Mutations in a minibinder against an archaeal carboxymuconolactone decarboxylase family protein

The target is a carboxymuconolactone decarboxylase family protein from Archaea.

Target sequence: MGGRKMRSGDEALKAFQKFSEDFPEDFQKFTTFASKPYMFFDPKTRELIITTILAAKGYESEFKFHLNELMRNGFTTEELKNLLLLLLIYLGAPKFLQVFRWCKEEGKL

Starting binder sequence: MPTVEELKESKKRELDRMEREALERVGDPDSERAKFYRQGYDAARRLIDKAPDLDAVRKAGKEAIKHVQGVEMIQ

Computed backbone of the complex, before any changes:
């Protein structure tokens, strides 16, 4: 989805920037808490989990960023095809087709 | 044994390297994601700068790393 001047992902990032400016100590506690799964999971596993959640929620811009990170960390095209099959099984054809299109747009299929 | 300032500079150089690598992954330096990452790294460097002694610098260094990892993780 190409779009207007600003994507929905940009609004979320701006909200986090505002959060960090207005509540810097609370934001640091939140990021410190978020760092635990970052440190716990290897990058490939972490990015797989994130990418799958973003696909299910329909966050296109964020999905594409993390799909690229997932592939950079060694996820193969064969693995991606099987991930899409899991999405078909658990989320249905409309979501599968949407995510399949996003993967093709990023050149990962 | 390093001075307080030497240790702070060492920790900040580590953050600078991490920031460069993170921004390379983002790609577009004018994107909202890039701005968000720079803001996170700026805050992490401020944590280092506020530390009054060597032990506090070491502790702040660990907290700074957790902070930027979280910043990269939440988007």
């Amino acid at each position: 989805m190409g779009g207007r001047k600003m994507r929905s992902g940009d609004e979320a990032l701006k909200a986090f920037q505002k959060f960090s400016e207005d509540f810097p100590e609370d934001f640091q506690k939140f990021t410190t808490f978020a760092s635990k799964p970052y440190m716990f999971f290897d990058p490939k596993t972490r990015e797989l989990i994130i990418t799958t959640i973003l696909a299910a929620k329909g966050y296109e811009s964020e999905f594409k960023f993390h799909l690229n990170e997932l592939m950079r960390n060694g996820f193969t095209t064969e693995e991606l095809k099987n991930l899409l099959l899991l999405l078909l099984i658990y989320l249905g054809a409309p979501k599968f087709l949407q995510v399949f299109r996003w993967c093709k747009e990023e050149g990962k299929l | 044994m390093p001075t307080v300032e030497e240790l702070k500079e060492s920790k900040k150089r580590e953050l600078d390297r991490m920031e460069r690598e993170a921004l390379e992954r983002v790609g577009d330096p004018d994107s909202e994601r890039a701005k968000f990452y720079r803001q996170g790294y700026d805050a992490a460097r401020r944590l280092i700068d506020k530390a009054p002694d060597l032990d506090a610098v070491r502790k702040a260094g660990k907290e700074a790393i957790k902070h930027v990892q979280g910043v990269e993780m939440i988007q």

Every effect described here rests on a computed assessment of a modelled interface, so neither the structures nor the outcomes are measurements.

The mutant F36I, made with the starting design as its parent, is computed to be unfavorable. In the parent, binder Phe36 sits in helix 2 and rests against Leu13, Phe16, Gln17 and Phe27 of the target, a largely hydrophobic patch. The mutant cannot be placed on the target with confidence, so the contacts of isoleucine are unknown. It is still hydrophobic, but it is shorter and branches close to the backbone, and it probably cannot cover the patch as a flat aromatic ring does. Phe36 stays.

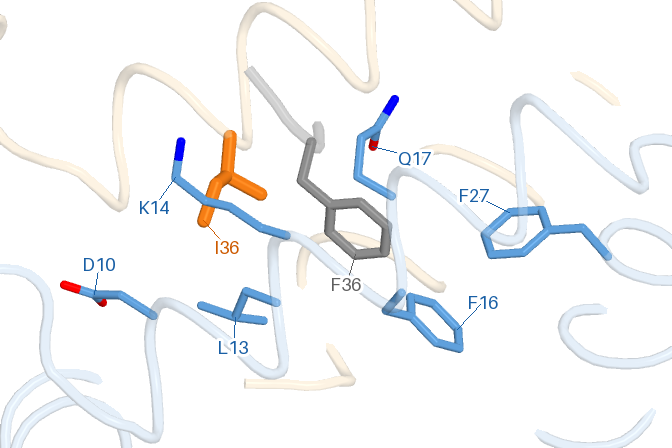
F36I among target Asp10, Leu13, Lys14, Phe16, Gln17 and Phe27, with the old side chain in gray, the new one in orange and the target's residues in blue. Throughout, dashed lines are the polar contacts of just the one model drawn; the description keeps to bonds found in a majority of the models.

For R33M, also in helix 2, the predicted effect is negative. Binder Arg33 lies against the ring of target Phe65 in the parent, whereas the methionine mutant has no reliable bound arrangement. Methionine keeps a long, flexible chain but lacks the charged guanidinium group, which can interact well with aromatic rings. The result suggests that a greasy chain alone is not enough beside Phe65.

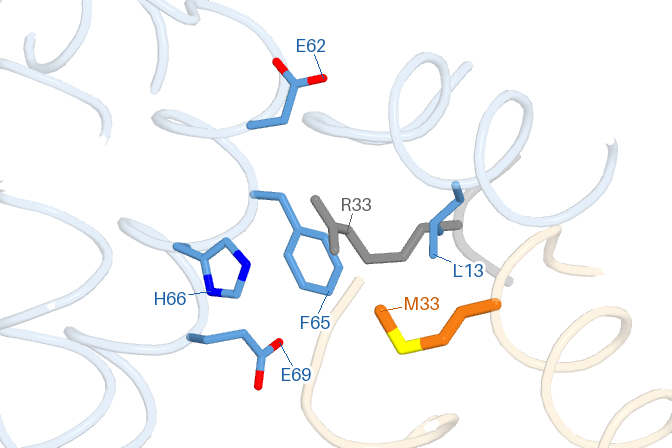
R33M with target Leu13, Glu62, Phe65, His66 and Glu69.

R33V, at the same position, is computed to be unfavorable. The model is again unsure how the binder sits, and nothing can be said about what replaces the contact with target Phe65. Valine gives up both the reach and the charge of arginine, and it is less comfortable in a helix. Since a long and a short hydrophobic residue both fall behind, the polar, charged end of Arg33 may be what matters, and the parent keeps it.

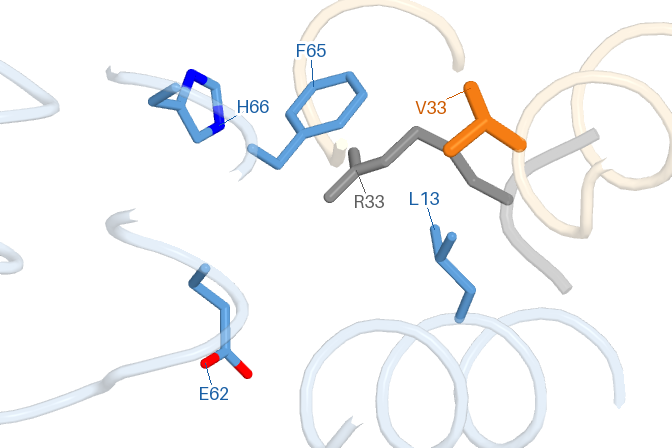
R33V with target Leu13, Glu62, Phe65 and His66.

In helix 3, E63W has a negative predicted effect. Binder Glu63 is at the edge of the interface, only grazing target Gln28 and Thr32, and the tryptophan mutant yields no dependable complex. So little contact is at stake that its loss hardly explains the result. A bulky, rigid indole may simply be a poor match for this polar rim. The mutation is dropped.

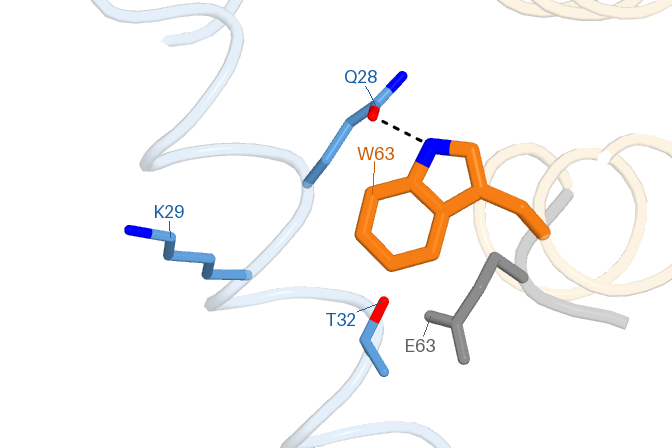
E63W with target Gln28, Lys29 and Thr32.

The double mutant V71A with M73Q is computed to be unfavorable. Both positions are near the end of helix 3, where binder Val71 touches target Phe27 and binder Met73 stretches across target Pro37, Tyr38, Arg46 and Ile50. The mutant's position on the target is uncertain. One mutation shortens a hydrophobic side chain and the other puts a polar amide on a mostly nonpolar surface. Either could be costly, and this mutant does not separate them.

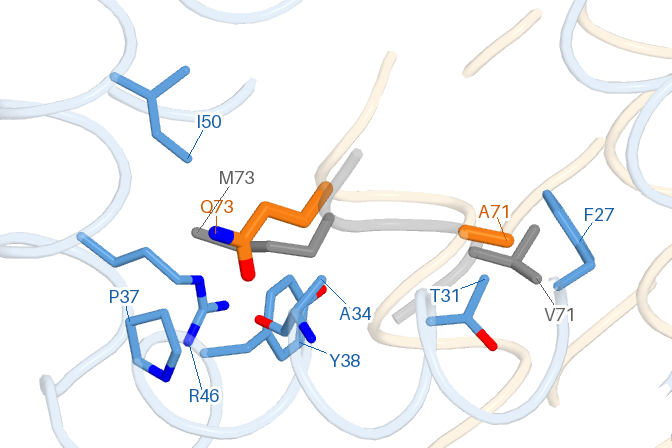
V71A and M73Q with target Phe27, Thr31, Ala34, Pro37, Tyr38, Arg46 and Ile50.

When L47Q is combined with K66F, the predicted effect is negative. In the parent, binder Leu47 in helix 2 leans on target Gln28, and binder Lys66 in helix 3 leans on target Thr32. No trustworthy placement emerges for the mutant. The pair makes a hydrophobic position polar and a charged position aromatic, which could disturb the binder's own helices as well as the interface. Neither mutation can be blamed alone, and neither is kept.

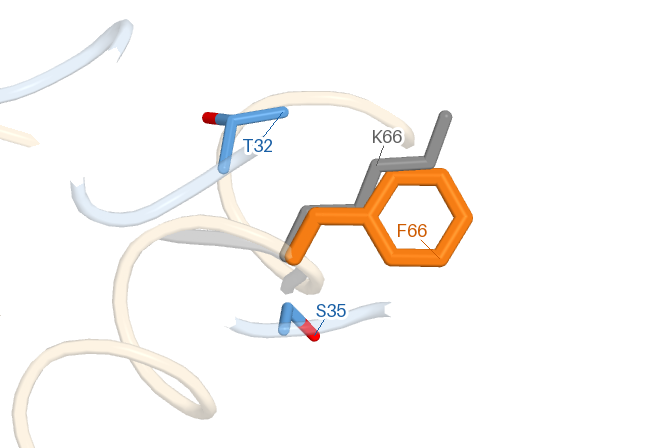
K66F with target Thr32 and Ser35.

V71P is computed to be unfavorable. The parent's Val71 contacts target Phe27, while the proline mutant is not docked with any certainty. Proline has no backbone amide hydrogen and tends to break a helix, so it may displace the end of helix 3, including binder Ile74, which lies against target Phe16, Phe27 and Phe30. Both this mutant and the earlier one carrying alanine are consistent with a need for valine's packing on an intact helix.

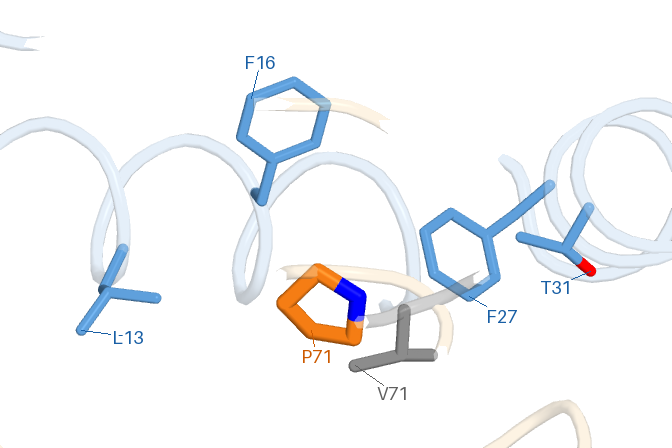
V71P with target Leu13, Phe16, Phe27 and Thr31.

Pairing R25L with K66R gives a negative predicted effect. Binder Arg25, in helix 1, forms a salt bridge with target Glu69, although it also lies close to the like charge of target Arg72. Binder Lys66 contacts target Thr32. The mutant's binding mode is unresolved. Leucine would remove the repulsion but cannot make the salt bridge, which is a plausible cost. Lysine to arginine is the milder change chemically, but it is not tested alone and cannot be cleared. The parent retains both residues.

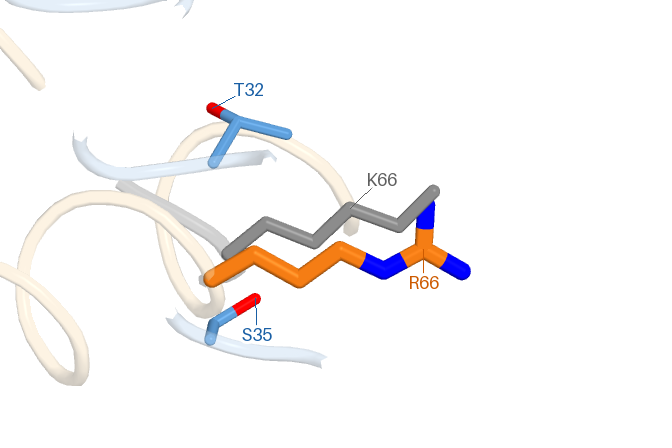
K66R with target Thr32 and Ser35.

Y37Q together with G70K is computed to be strongly unfavorable. Binder Tyr37 in helix 2 only brushes target Phe65, and binder Gly70 in helix 3 makes glancing contact with target Thr31, Ala34 and Ser35. The model finds no convincing way to seat the mutant. Such light contacts do not account for so large a drop. Lysine may not fit where glycine lets the helices approach closely, or tyrosine may support the binder's fold, but the two possibilities remain untested separately.

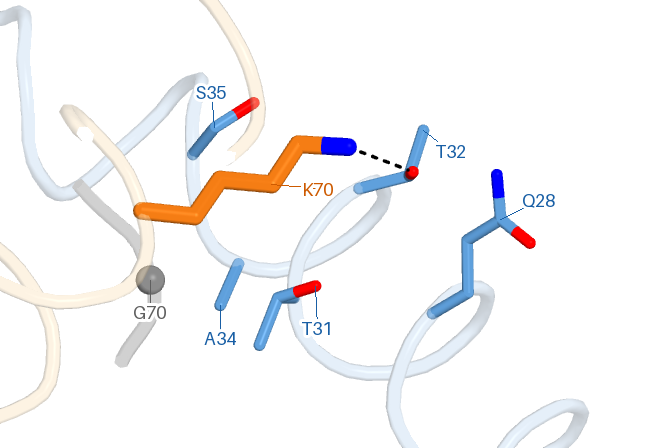
G70K with target Gln28, Thr31, Thr32, Ala34 and Ser35.

Q75V, in the loop at the binder's C terminus, has a positive predicted effect. Glutamine here contacts only target Leu13. Valine keeps that contact, adds target Phe16 and makes a backbone hydrogen bond to target His66. Elsewhere, binder Met73 gains a contact with target Ala34. A compact hydrophobic side chain probably suits the leucine and phenylalanine better than an amide does. Because the new hydrogen bond comes from the backbone, valine may also help by settling the position of the tail. This mutant becomes the parent.

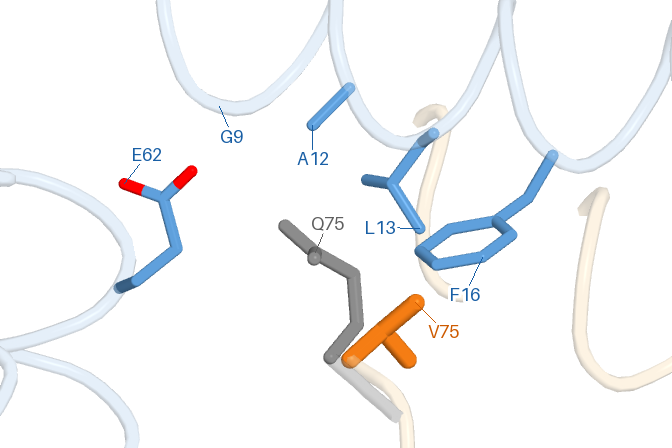
Q75V with target Gly9, Ala12, Leu13, Phe16 and Glu62.

On that parent, M73A is computed to be favorable. Methionine reaches target Ala34, Pro37, Tyr38, Arg46 and Ile50, whereas alanine retains only Ala34 and Tyr38. Binder Gln69 also loses its contact with Tyr38. The design improves while touching less of the target, so the contacts alone do not explain the gain. One reading is that the long side chain is an awkward fit, and that a small, helix-favoring residue lets the end of helix 3 sit more easily. Ala73 is carried forward with Val75.

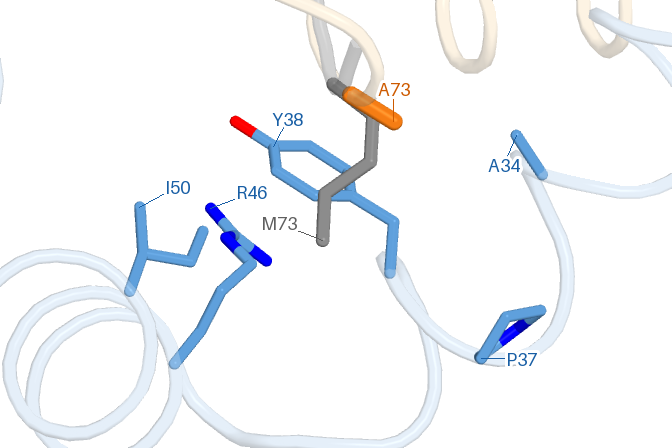
M73A with target Ala34, Pro37, Tyr38, Arg46 and Ile50.

The predicted effect of E72Q is neutral. Binder Glu72 in helix 3 rests on target Tyr38, and glutamine makes only marginal contact with the same residue. The two side chains are similar in size and differ mainly in charge, so neither the negative charge nor the closeness of this contact appears to matter much. The parent keeps Glu72.

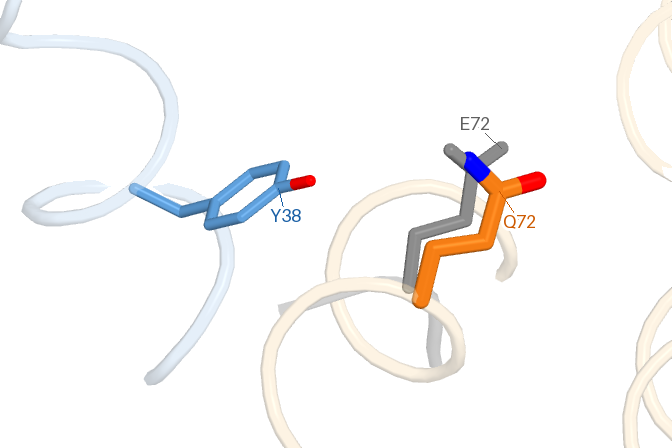
E72Q with target Tyr38.

The double mutant Q39N with I65T is computed to be favorable. In the current parent, binder Gln39 in helix 2 only skims target Gln17 and Glu21. Asparagine, shorter by a methylene group, settles against Gln17 and forms a hydrogen bond with it. Position 65 in helix 3 has no persistent contact with the target as either isoleucine or threonine. A better placed amide is the visible explanation, but Thr65 could act through the binder's own structure, so the gain belongs to the pair. Both mutations enter the parent.

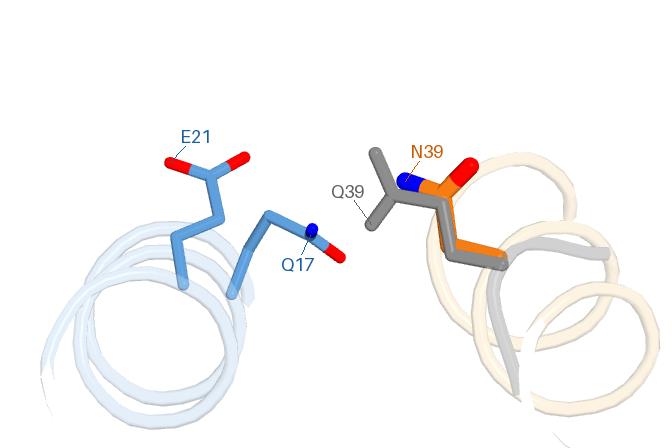
Q39N with target Gln17 and Glu21.

With F36M, the predicted effect is negative. Methionine still meets target Phe16, Gln17 and Phe27, but it loses the contact that phenylalanine makes with target Leu13. The changes spread, as binder Val75 comes away from Leu13 and Phe16, and binder Ala73 from target Ala34. Binder Val26 picks up target Phe65, while binder Arg25 moves near the like charge of target Arg72. Taken with the isoleucine mutant, this suggests that the shape of the ring matters beyond its hydrophobicity, perhaps by bracing the patch that the tail also uses. Phe36 is retained.

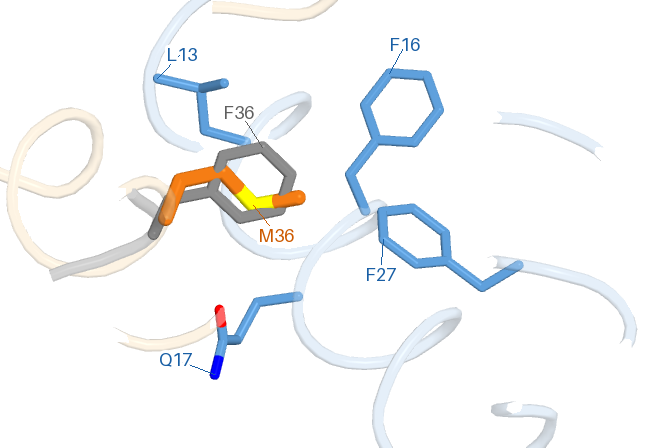
F36M with target Leu13, Phe16, Gln17 and Phe27.

E63R leaves the computed outcome essentially unchanged. Binder Glu63 has only a slight contact with target Gln28, and arginine forms a hydrogen bond with it. A bond at an exposed rim competes with water and restrains a flexible side chain, which may be why it brings no clear benefit. This position accepts a flexible polar residue of either charge, in contrast to the tryptophan tried on the starting design. The parent stays as it is.

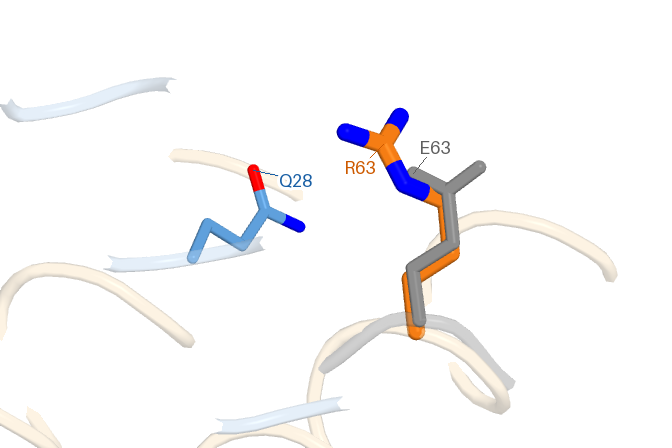
E63R with target Gln28.

A73Q is computed to be strongly unfavorable. Binder Ala73 sits against target Ala34 and Tyr38. Glutamine keeps Tyr38 and reaches target Arg46, forming a hydrogen bond, but it gives up Ala34, and binder Glu72 loses its contact with Tyr38. The new bond evidently does not pay for the change. Alanine does better than both methionine and glutamine, which suggests that this site prefers a small side chain and tolerates a long polar one especially poorly. Ala73 stays.

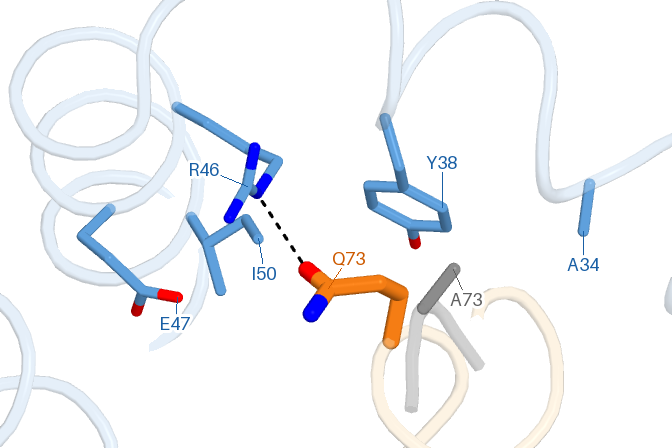
A73Q with target Ala34, Tyr38, Arg46, Glu47 and Ile50.

The best design overall carries Q39N, I65T, M73A and Q75V. It is computed to be far better than the starting design, and its interface is predicted with confidence.

Final binder sequence: MPTVEELKESKKRELDRMEREALERVGDPDSERAKFYRNGYDAARRLIDKAPDLDAVRKAGKEATKHVQGVEAIV

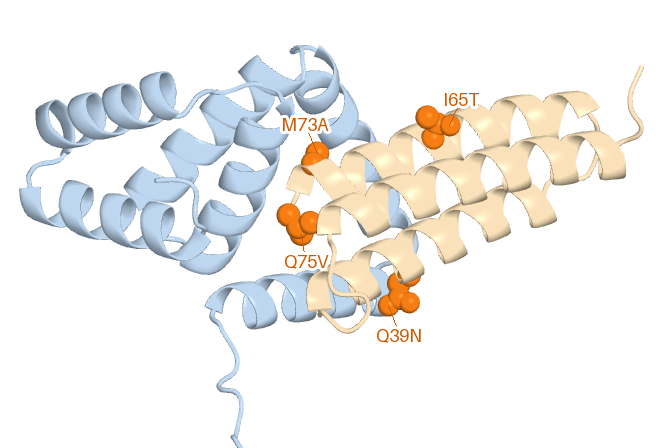
The whole final complex, with the target in pale blue, the binder in pale orange and the side chains that differ from the start as orange spheres.

The predictions favor a binder that covers the target's hydrophobic patch at Leu13, Phe16, Phe27 and Phe30 with well-fitted nonpolar side chains. On the binder, that means an aromatic ring at position 36, valine at 75 with its backbone bonded to target His66, and the isoleucine at 74, which was never varied. Position 73 does best as alanine against target Ala34 and Tyr38. Around this core, the favored design has Arg33 against target Leu13 and Phe65, and Asn39 bonded to target Gln17, with Thr65 accompanying it. It also retains the salt bridge from binder Arg25 to target Glu69 and the hydrogen bond from binder His67 to target Thr31, though neither was tested in isolation.

The predictions argue against aliphatic replacements for binder Phe36 or Arg33, proline at 71, tryptophan at 63 and long side chains at 73, particularly glutamine. Changes at binder positions 25, 37, 47, 66 and 70 deserve caution, although they were only seen in unfavorable pairs. Positions 63 and 72 tolerate the polar substitutions tried. Added contacts and hydrogen bonds do not by themselves improve the predicted binding, and the fit of each side chain to its part of the target appears to count for more.